The target is a bacterial L-rhamnose mutarotase: MLRKAFVMQVYPDCHETYQQRHSPVWPELEQTLKAHGAHHYSIYLDEQRSLLFACVEIESEERWEAIAQTEICQRWWASMRELMPSNADNSPVSQPLKPVFYLE

The starting binder is a nanobody: QVQLQESGGGLVQPGGSLRLSCAASGSIRGIFEMGWYRQAPGKQREQVATILLDVFTDYADSVKGRFTISRDNAKNTVYLQMNSLKPEDTAVYYCNAKFNDYGGDSYDSWGQGTQVTVSS

Structure prediction before any mutation:
């Protein structure tokens, strides 16, 4: 298992909408994430700075990266682009974080 | 649709300090990165320092430990504190902002530049 963490941003006026769209995420997206080996995927919001802190455990980099090529992920990104800073391919602008500690 | 205005350039002796400012106006909601680039005569423009998502900084190796990028609480102004200046830091310094429009496309906006000259 590999552990990834990264930071994204949600627009200040979109906090509630962002949370509502993850309560729940689309069932097909959830199944696609699980089928590609994603586990323990969590996202936390710093409301004061409008930052999103995400953590996920993945089975492999290749399977994780393959999610981006799926139609469901591309549709999800397109639906979310109005809520958050996004790249040209609609993926969220993000910053990977360096792991410094983990306790099982 | 983002306008950038630089200030703070000038002439300084080696070892001196300057502080550049860049104020952003217009459609600032979609800005996700701001930074400073520089171009010396006859050279390509190069990244100096950037701040992503208002918190994550990146620096060119040639300026690490000497330059510091920061922003104020309003998120509309970015600063570059330049210490221990060297003649090779002489350049026009440009402010840059990367932003999304409502269509989700990513764009750059550039300031007009401010001259920094380091000479004895």
């Amino acid at each position: 298992m590999l552990r990834k963490a990264f930071v994204m941003q949600v627009y200040p006026d979109c906090h509630e909408t962002y949370q509502q769209r993850h309560s729940p995420v689309w069932p097909e997206l959830e199944q696609t994430l699980k089928a590609h080996g994603a586990h323990h995927y969590s996202i936390y919001l710093d409301e004061q700075r409008s930052l999103l802190f995400a953590c996920v455990e993945i089975e492999s980099e290749e399977r994780w990266e393959a999610i981006a090529q799926t139609e469901i992920c591309q549709r999800w990104w397109a639906s979310m682009r109005e809520l958050m800073p996004s790249n040209a391919d609609n993926s969220p602008v993000s910053q990977p974080l360096k792991p410094v500690f983990y306790l099982e | 649709q983002v306008q950038l205005q630089e200030s703070g350039g000038g002439l300084v002796q080696p070892g001196g300090s300057l502080r550049l400012s860049c104020a952003a106006s217009g459609s600032i909601r979609g800005i996700f990165e701001m930074g400073w680039y520089r171009q010396a005569p006859g050279k390509q423009r190069e990244q100096v320092a950037t701040i992503l998502l208002d918190v994550f900084t990146d620096y060119a190796d040639s300026v690490k430990g000497r330059f510091t990028i920061s922003r104020d609480n309003a998120k509309n102004t970015v600063y570059l504190q330049m210490n221990s200046l060297k003649p090779e830091d002489t350049a026009v310094y440009y402010c840059n902002a990367k932003f999304n429009d409502y269509g989700g496309d990513s764009y750059d906006s550039w300031g007009q530049g401010t001259q920094v000259t380091v000479s004895s």

Numbering runs sequentially along each chain. The site combines a strand surface (Val7 to Gln9, Leu51), loops (around Tyr11, Met84 to Ala88, Val93 to Leu97) and a helix bearing Arg81. The binder approaches it with all three CDR loops: CDR1 carries Arg29 and Phe32, CDR2 positions 52 to 56, and CDR3 positions 100 to 106.

Every structure and outcome here is computed rather than measured, with the effect of each substitution inferred from a predicted interface. Each design is built on and compared with the best so far, the incumbent.

Is Asn100Ser predicted to make a stronger binder than the starting design, or a weaker one? A much weaker one. The binder's Asn100 lies against the target's Ser86 and hydrogen-bonds to its backbone. With serine, the model cannot place the binder reliably. Serine can also form hydrogen bonds, but it may be too short to reach this one.

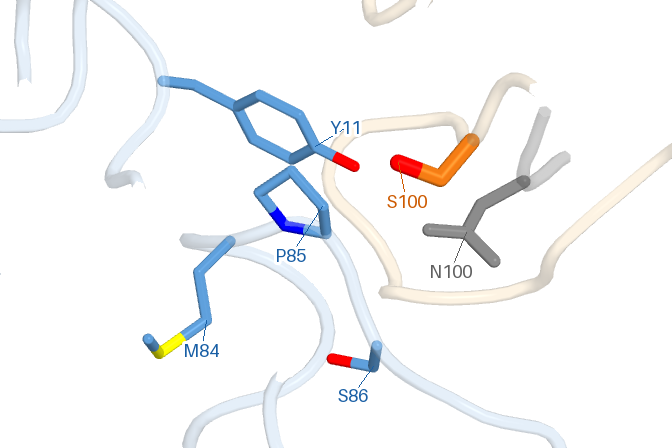
Asn100Ser laid onto the earlier pose near Tyr11, Pro85 and Ser86, with the old side chain gray, the new one orange and target residues blue. Dashes in these pictures mark polar contacts in a single prediction; the description keeps to bonds found in a majority of the models.

Should we expect better or worse binding from Phe56Val with Asp105Glu? Far worse. The binder's Phe56 rests on the target's Val7, Gln95 and Leu97, while its Asp105 only grazes Arg81. The variant has no dependable pose. Losing the ring seems the likelier cause, but the substitutions come together and we cannot separate them.

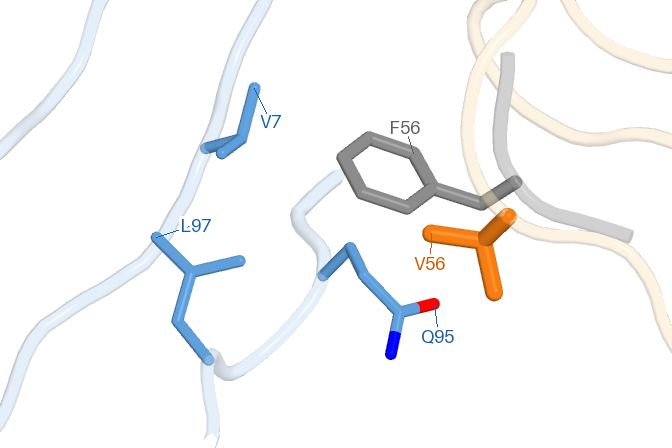
Phe56Val laid onto the earlier pose, with the target's Val7, Gln95 and Leu97.

What would you call the prediction for Gly103Tyr: better, worse or a tie? Worse. The binder's Gly103 makes a backbone hydrogen bond to the target's Arg81, and with tyrosine the placement becomes uncertain. Glycine permits backbone angles that other residues resist, so the loop may need it to turn toward the helix.

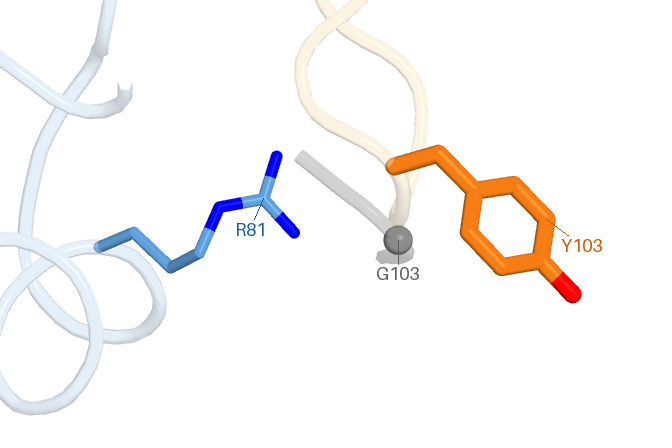
Gly103Tyr beside the target's Arg81.

Does the modelled binding improve with Arg29Lys? No, it worsens. The binder's Arg29 leans on the target's Tyr11 and forms a salt bridge with Asp13. Lysine keeps the charge, yet yields no trustworthy pose. Arginine's broad, flat guanidinium group is probably better at meeting a ring and a carboxylate together.

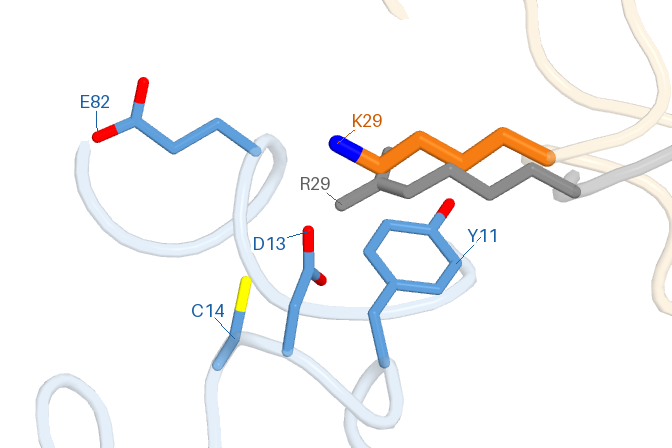
Arg29Lys with the target's Tyr11, Asp13, Cys14 and Glu82.

How would predicted binding shift with Ser106Met? It would strengthen. The binder's Ser106 hydrogen-bonds to the backbone of the target's Ser86, and methionine trades that bond for packing against Ala88. A longer, nonpolar side chain apparently suits this loop. In the new model, the binder's Asp105 also forms a salt bridge with Arg81, and its Asn100 a hydrogen bond to Tyr11. Met106 is carried forward.

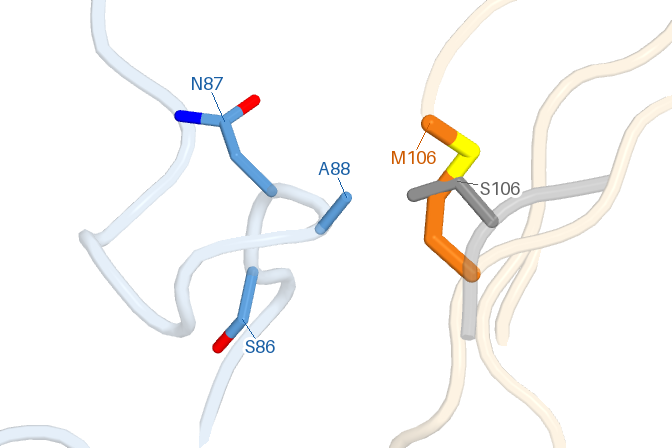
Ser106Met beside the target's Ser86, Asn87 and Ala88.

Suppose Asp105Glu and Met106Gln were both present: would we expect a poorer binder? Yes, a poorer one. The longer Glu105 loses the aspartate's salt bridge to the target's Arg81 and finds no lasting partner. The polar Gln106 merely brushes Asn87 and Ala88, where methionine sits firmly against the alanine. Either loss could account for the decline.

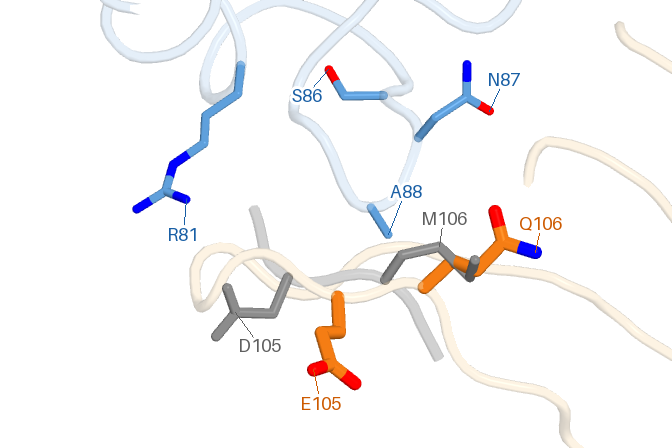
Met106Gln and Asp105Glu with the target's Arg81 and Ser86 to Ala88.

Is the Phe56Ala design computed to bind more strongly than the incumbent, or more weakly? Much more weakly. Alanine removes the whole ring that covers the target's Val7, Gln95 and Leu97, and the model no longer settles on a pose. This substitution stands alone, so position 56 matters in its own right, presumably for the surface it buries.

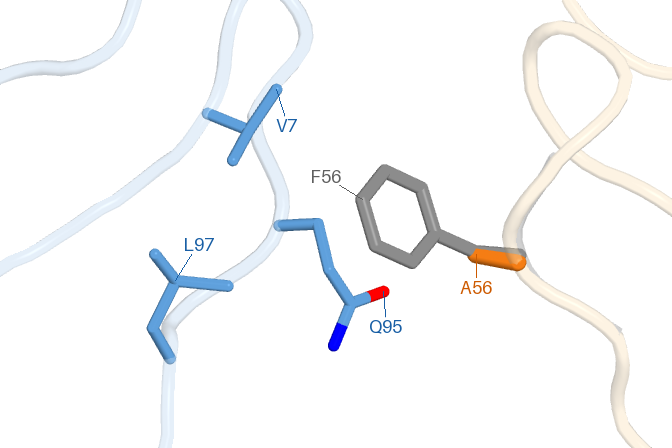
Phe56Ala laid onto the earlier pose near the target's Val7, Gln95 and Leu97.

If we were choosing a design to order, would Phe32Tyr with Phe56Leu promise better or worse binding? Far worse, the prediction says. The binder's Phe32 nestles against the target's Pro85 and Val93, and Phe56 covers the patch around Val7. Adding a hydroxyl to one ring and replacing the other leaves no reliable complex, and the pair cannot tell us which is responsible.

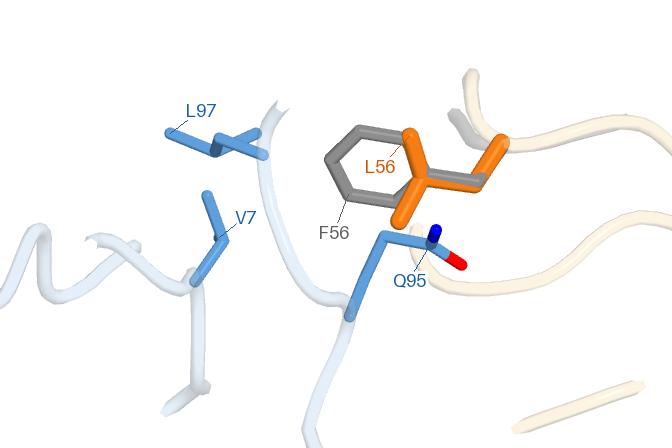
Phe56Leu laid onto the earlier pose, with the target's Val7, Gln95 and Leu97.

Is the forecast for Phe56Leu with Asn100Ser better, worse or a tie? Worse, by a wide margin. In the incumbent, Asn100 hydrogen-bonds to both the target's Tyr11 and the backbone of Ser86, a span suited to an amide. With that side chain shortened and the Phe56 ring gone, the binding arrangement is unresolved. Asn100Ser alone is already costly in the starting design, so this says little about leucine.

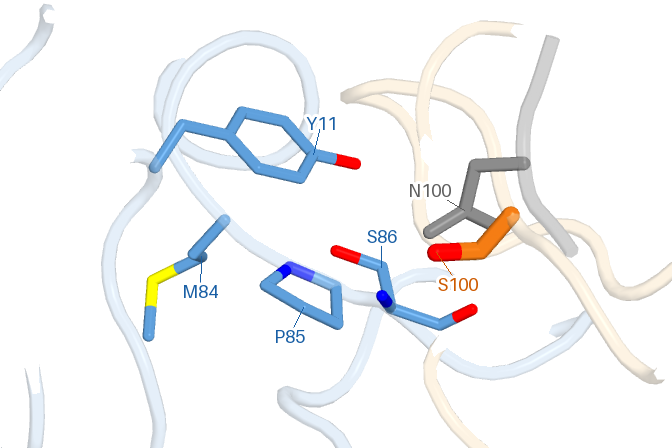
Asn100Ser laid onto the earlier pose near the target's Tyr11, Met84, Pro85 and Ser86.

Does the model favor binding with Val55Gly? No, it predicts a large loss. The binder's Val55 has no persistent contact with the target, yet the glycine design cannot be placed with confidence. Contacts do not explain this. Perhaps glycine loosens the CDR2 loop that presents Leu53 and Phe56.

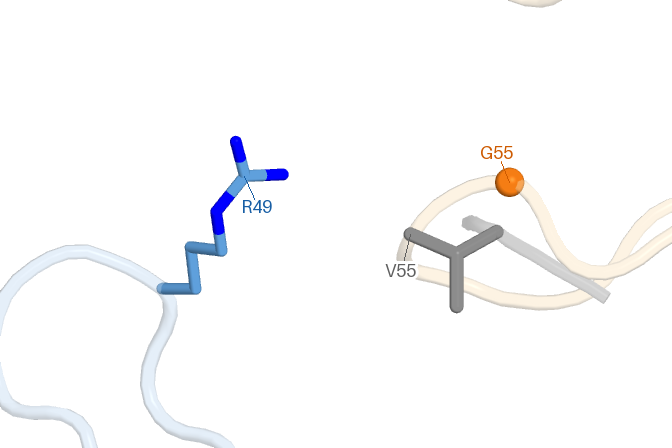
Val55Gly laid onto the earlier pose near the target's Arg49.

How would we expect binding to shift with Phe56Leu alone? It would likely weaken sharply. Leucine is sizeable and hydrophobic, but it gives no dependable pose either. Together with the alanine and valine designs, this suggests that the target's Val7, Gln95 and Leu97 call for the breadth of a flat ring.

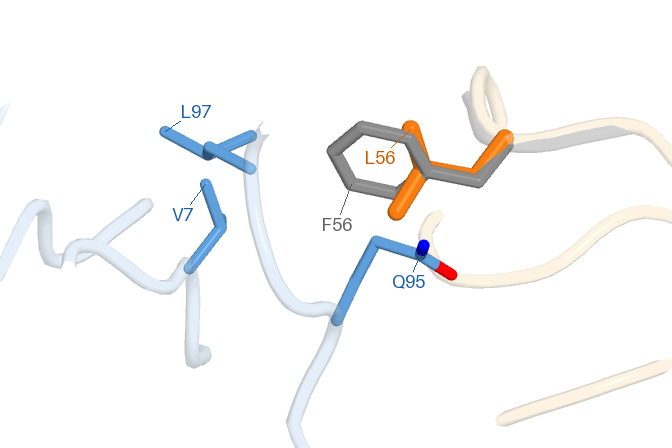
Phe56Leu laid onto the earlier pose beside the target's Val7, Gln95 and Leu97.

Suppose only Phe32Tyr were present: would the predicted binder be poorer? Yes, far poorer. A single added hydroxyl leaves the pose in doubt. Phe32 meets the target's nonpolar Pro85 and Val93, where a hydroxyl may be crowded or buried without a partner. Each half of the earlier Phe32Tyr and Phe56Leu pair is thus damaging by itself.

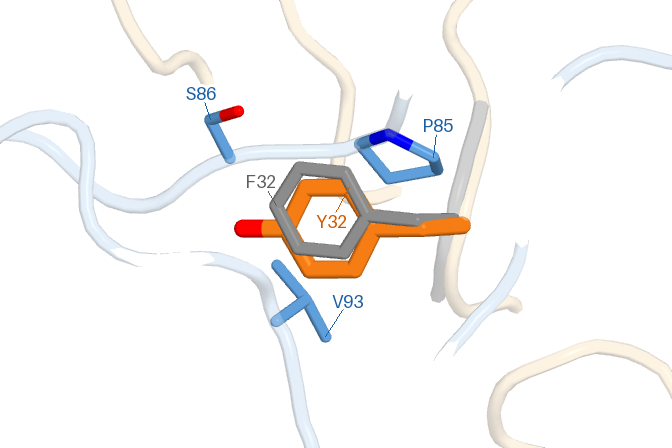
Phe32Tyr with the target's Pro85, Ser86 and Val93.

Which better describes the modelled Gly104Tyr design, a stronger binder or a weaker one? A much weaker one. The binder's Gly104 makes only glancing contact with the target's Arg81, and tyrosine produces no convincing complex. As at position 103, a bulky ring may crowd the helix or prevent the turn that CDR3 needs.

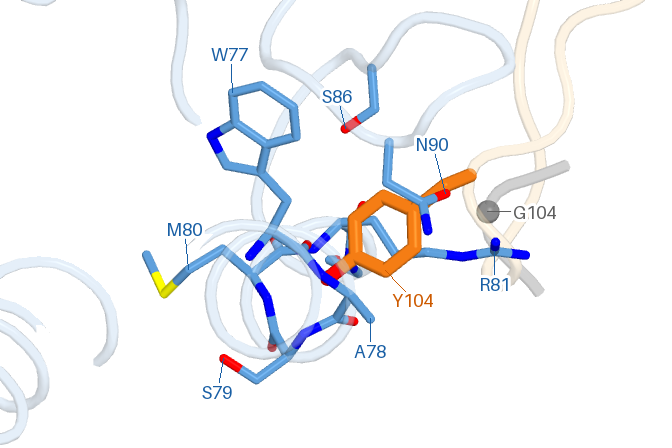
Gly104Tyr laid onto the earlier pose, with the target's Trp77 to Glu82, Ser86 and Asn90.

Would you expect Asp54Thr to bind better or worse than the incumbent? Binding is predicted to drop steeply. The binder's Asp54 just skims the target's Gln9, but with threonine the model loses its hold on the pose. So light a contact hardly explains the result. Aspartate often stabilizes tight turns, and a branched threonine might distort this one.

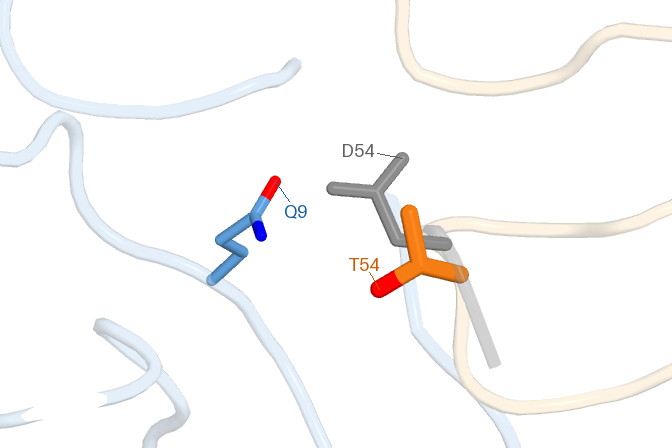
Asp54Thr laid onto the earlier pose beside the target's Gln9.

Do Tyr102Lys and Met106Glu together come out better, worse or tied in the prediction? Much worse. The binder's Tyr102 has no regular partner on the target, whereas Met106 lies against Ala88, and the variant has no reliable placement. A carboxylate seems a poor match for an alanine's methyl group, although this design alone cannot assign the blame.

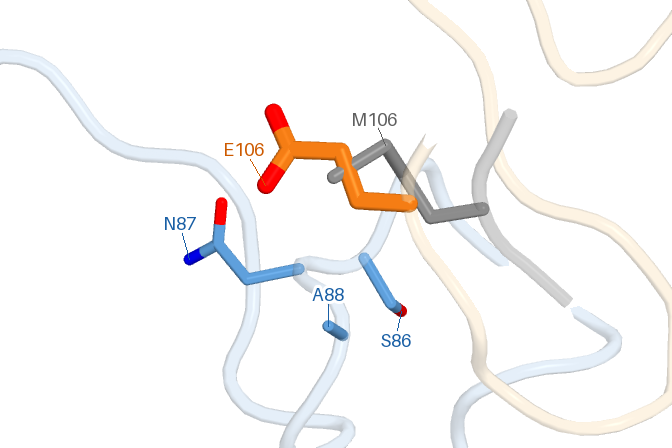
Met106Glu beside the target's Ser86, Asn87 and Ala88.

Is the binder expected to hold the target better with Leu52Gln? No, far worse. The binder's Leu52 sits against the target's Val93. Glutamine keeps that contact, extends to Gln95 and hydrogen-bonds to it, so the contacts alone would mislead us. The new bond may not repay the cost of burying a polar amide beside a valine.

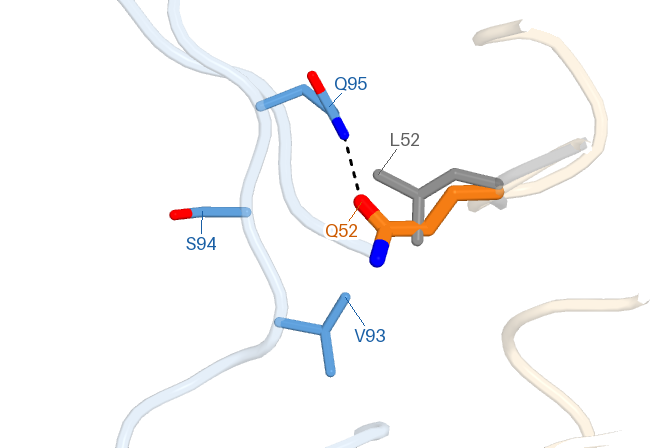
Leu52Gln with the target's Val93, Ser94 and Gln95.

How would the computed binding shift with Leu52Phe? It would weaken greatly. The ring reaches beyond the target's Val93 to Ser94 and Gln95, and the binder's Gly104 gains a backbone hydrogen bond to Arg81. Meanwhile, the binder's Leu53 leaves Val93 and picks up Val7. The ring may displace its neighbor in this setting, though the contacts do not clearly explain so large a loss.

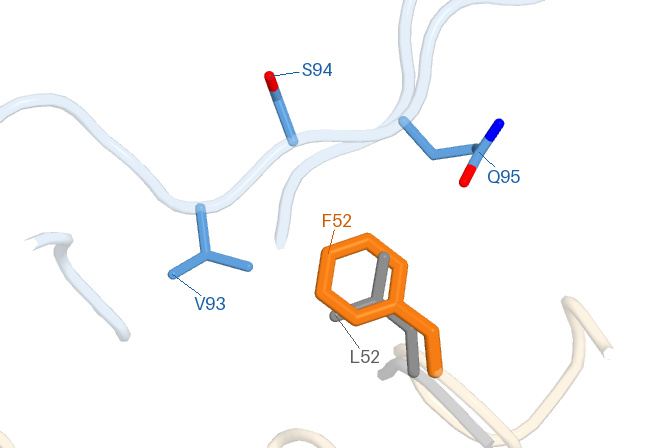
Leu52Phe with the target's Val93, Ser94 and Gln95.

Suppose Tyr102Lys were present by itself: would the model give us a poorer binder? No, a better one. Neither tyrosine nor lysine keeps a contact with the target, but the binder's Asp54 gains a hydrogen bond to Gln9. The benefit is presumably indirect, perhaps through loop shape or overall charge. The result also points to Met106Glu as the trouble in the earlier pair. Lys102 joins Met106 in the incumbent.

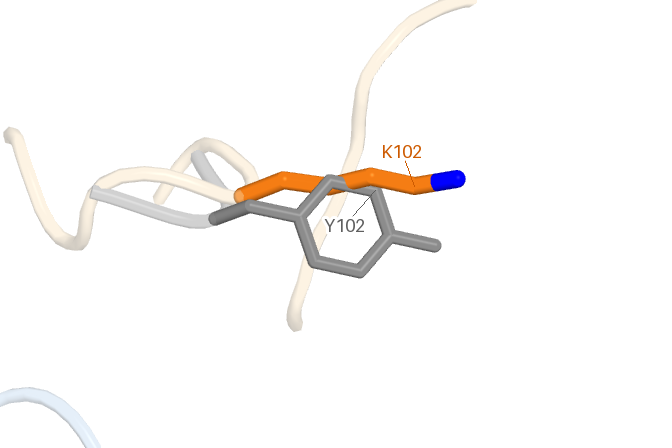
Tyr102Lys, with no target residue close enough to be drawn.

Is Leu52Phe with Met106Trp predicted to give a stronger binder or a weaker one? A stronger one. In this incumbent, Leu52 contacts the target's Gln95, while Phe52 spreads across Val93, Ser94 and Gln95. Trp106 covers Asn87 and Ala88, as methionine now does, but with a broader face, and the binder's Val55 comes to rest on the target's Leu51. Leu53 contacts Val93 here, which it fails to do in the earlier Phe52 design. Both Lys102 and Trp106 are new since then, so we cannot say which accommodates the ring, or credit either of the present substitutions alone. Both are kept.

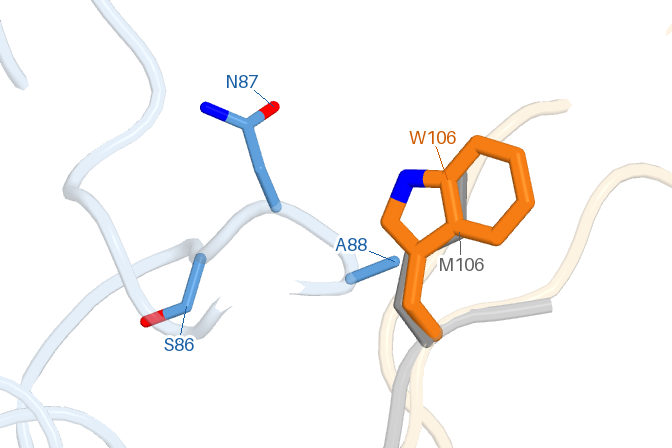
Met106Trp beside the target's Ser86, Asn87 and Ala88.

This design, carrying Leu52Phe, Tyr102Lys and Ser106Trp, is the best overall, with a confidently modelled interface and far better predicted binding than the start: QVQLQESGGGLVQPGGSLRLSCAASGSIRGIFEMGWYRQAPGKQREQVATIFLDVFTDYADSVKGRFTISRDNAKNTVYLQMNSLKPEDTAVYYCNAKFNDKGGDWYDSWGQGTQVTVSS

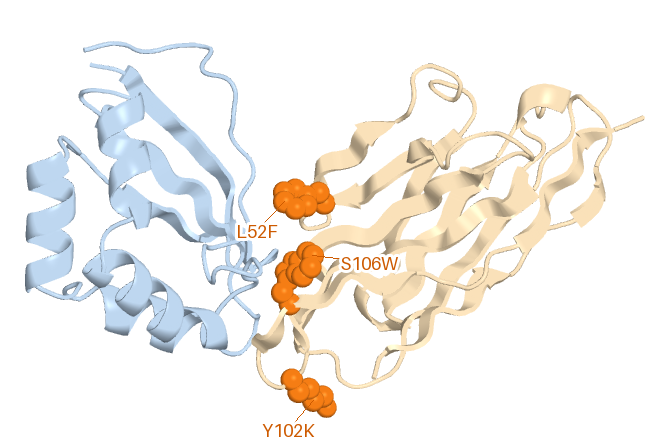
The final complex, with the target pale blue, the binder pale orange and the side chains that differ from the start as orange spheres.

What, then, does this target want from a binder? The predictions favor phenylalanine at binder position 56, over the target's Val7, Gln95 and Leu97, and at 32, against Pro85 and Val93, with Leu53 covering the strand from Val7 to Gln9. Around these they favor precisely sized polar groups: Arg29 for Tyr11 and Asp13, Asn100 for Tyr11 and the Ser86 backbone, and probably Asp105 for Arg81. Position 106 appears to suit a large, mostly nonpolar side chain over Asn87 and Ala88. Lysine is preferred to tyrosine at 102, while phenylalanine at 52 is favored only in the company of Lys102 and Trp106.

The predictions argue against smaller side chains at 56, a hydroxyl on the ring at 32, lysine at 29, serine at 100, glutamine at 52 and probably glutamate or glutamine at 106. They also favor keeping Asp54, Val55, Gly103 and Gly104, which may shape the loops even where they have little contact with the target.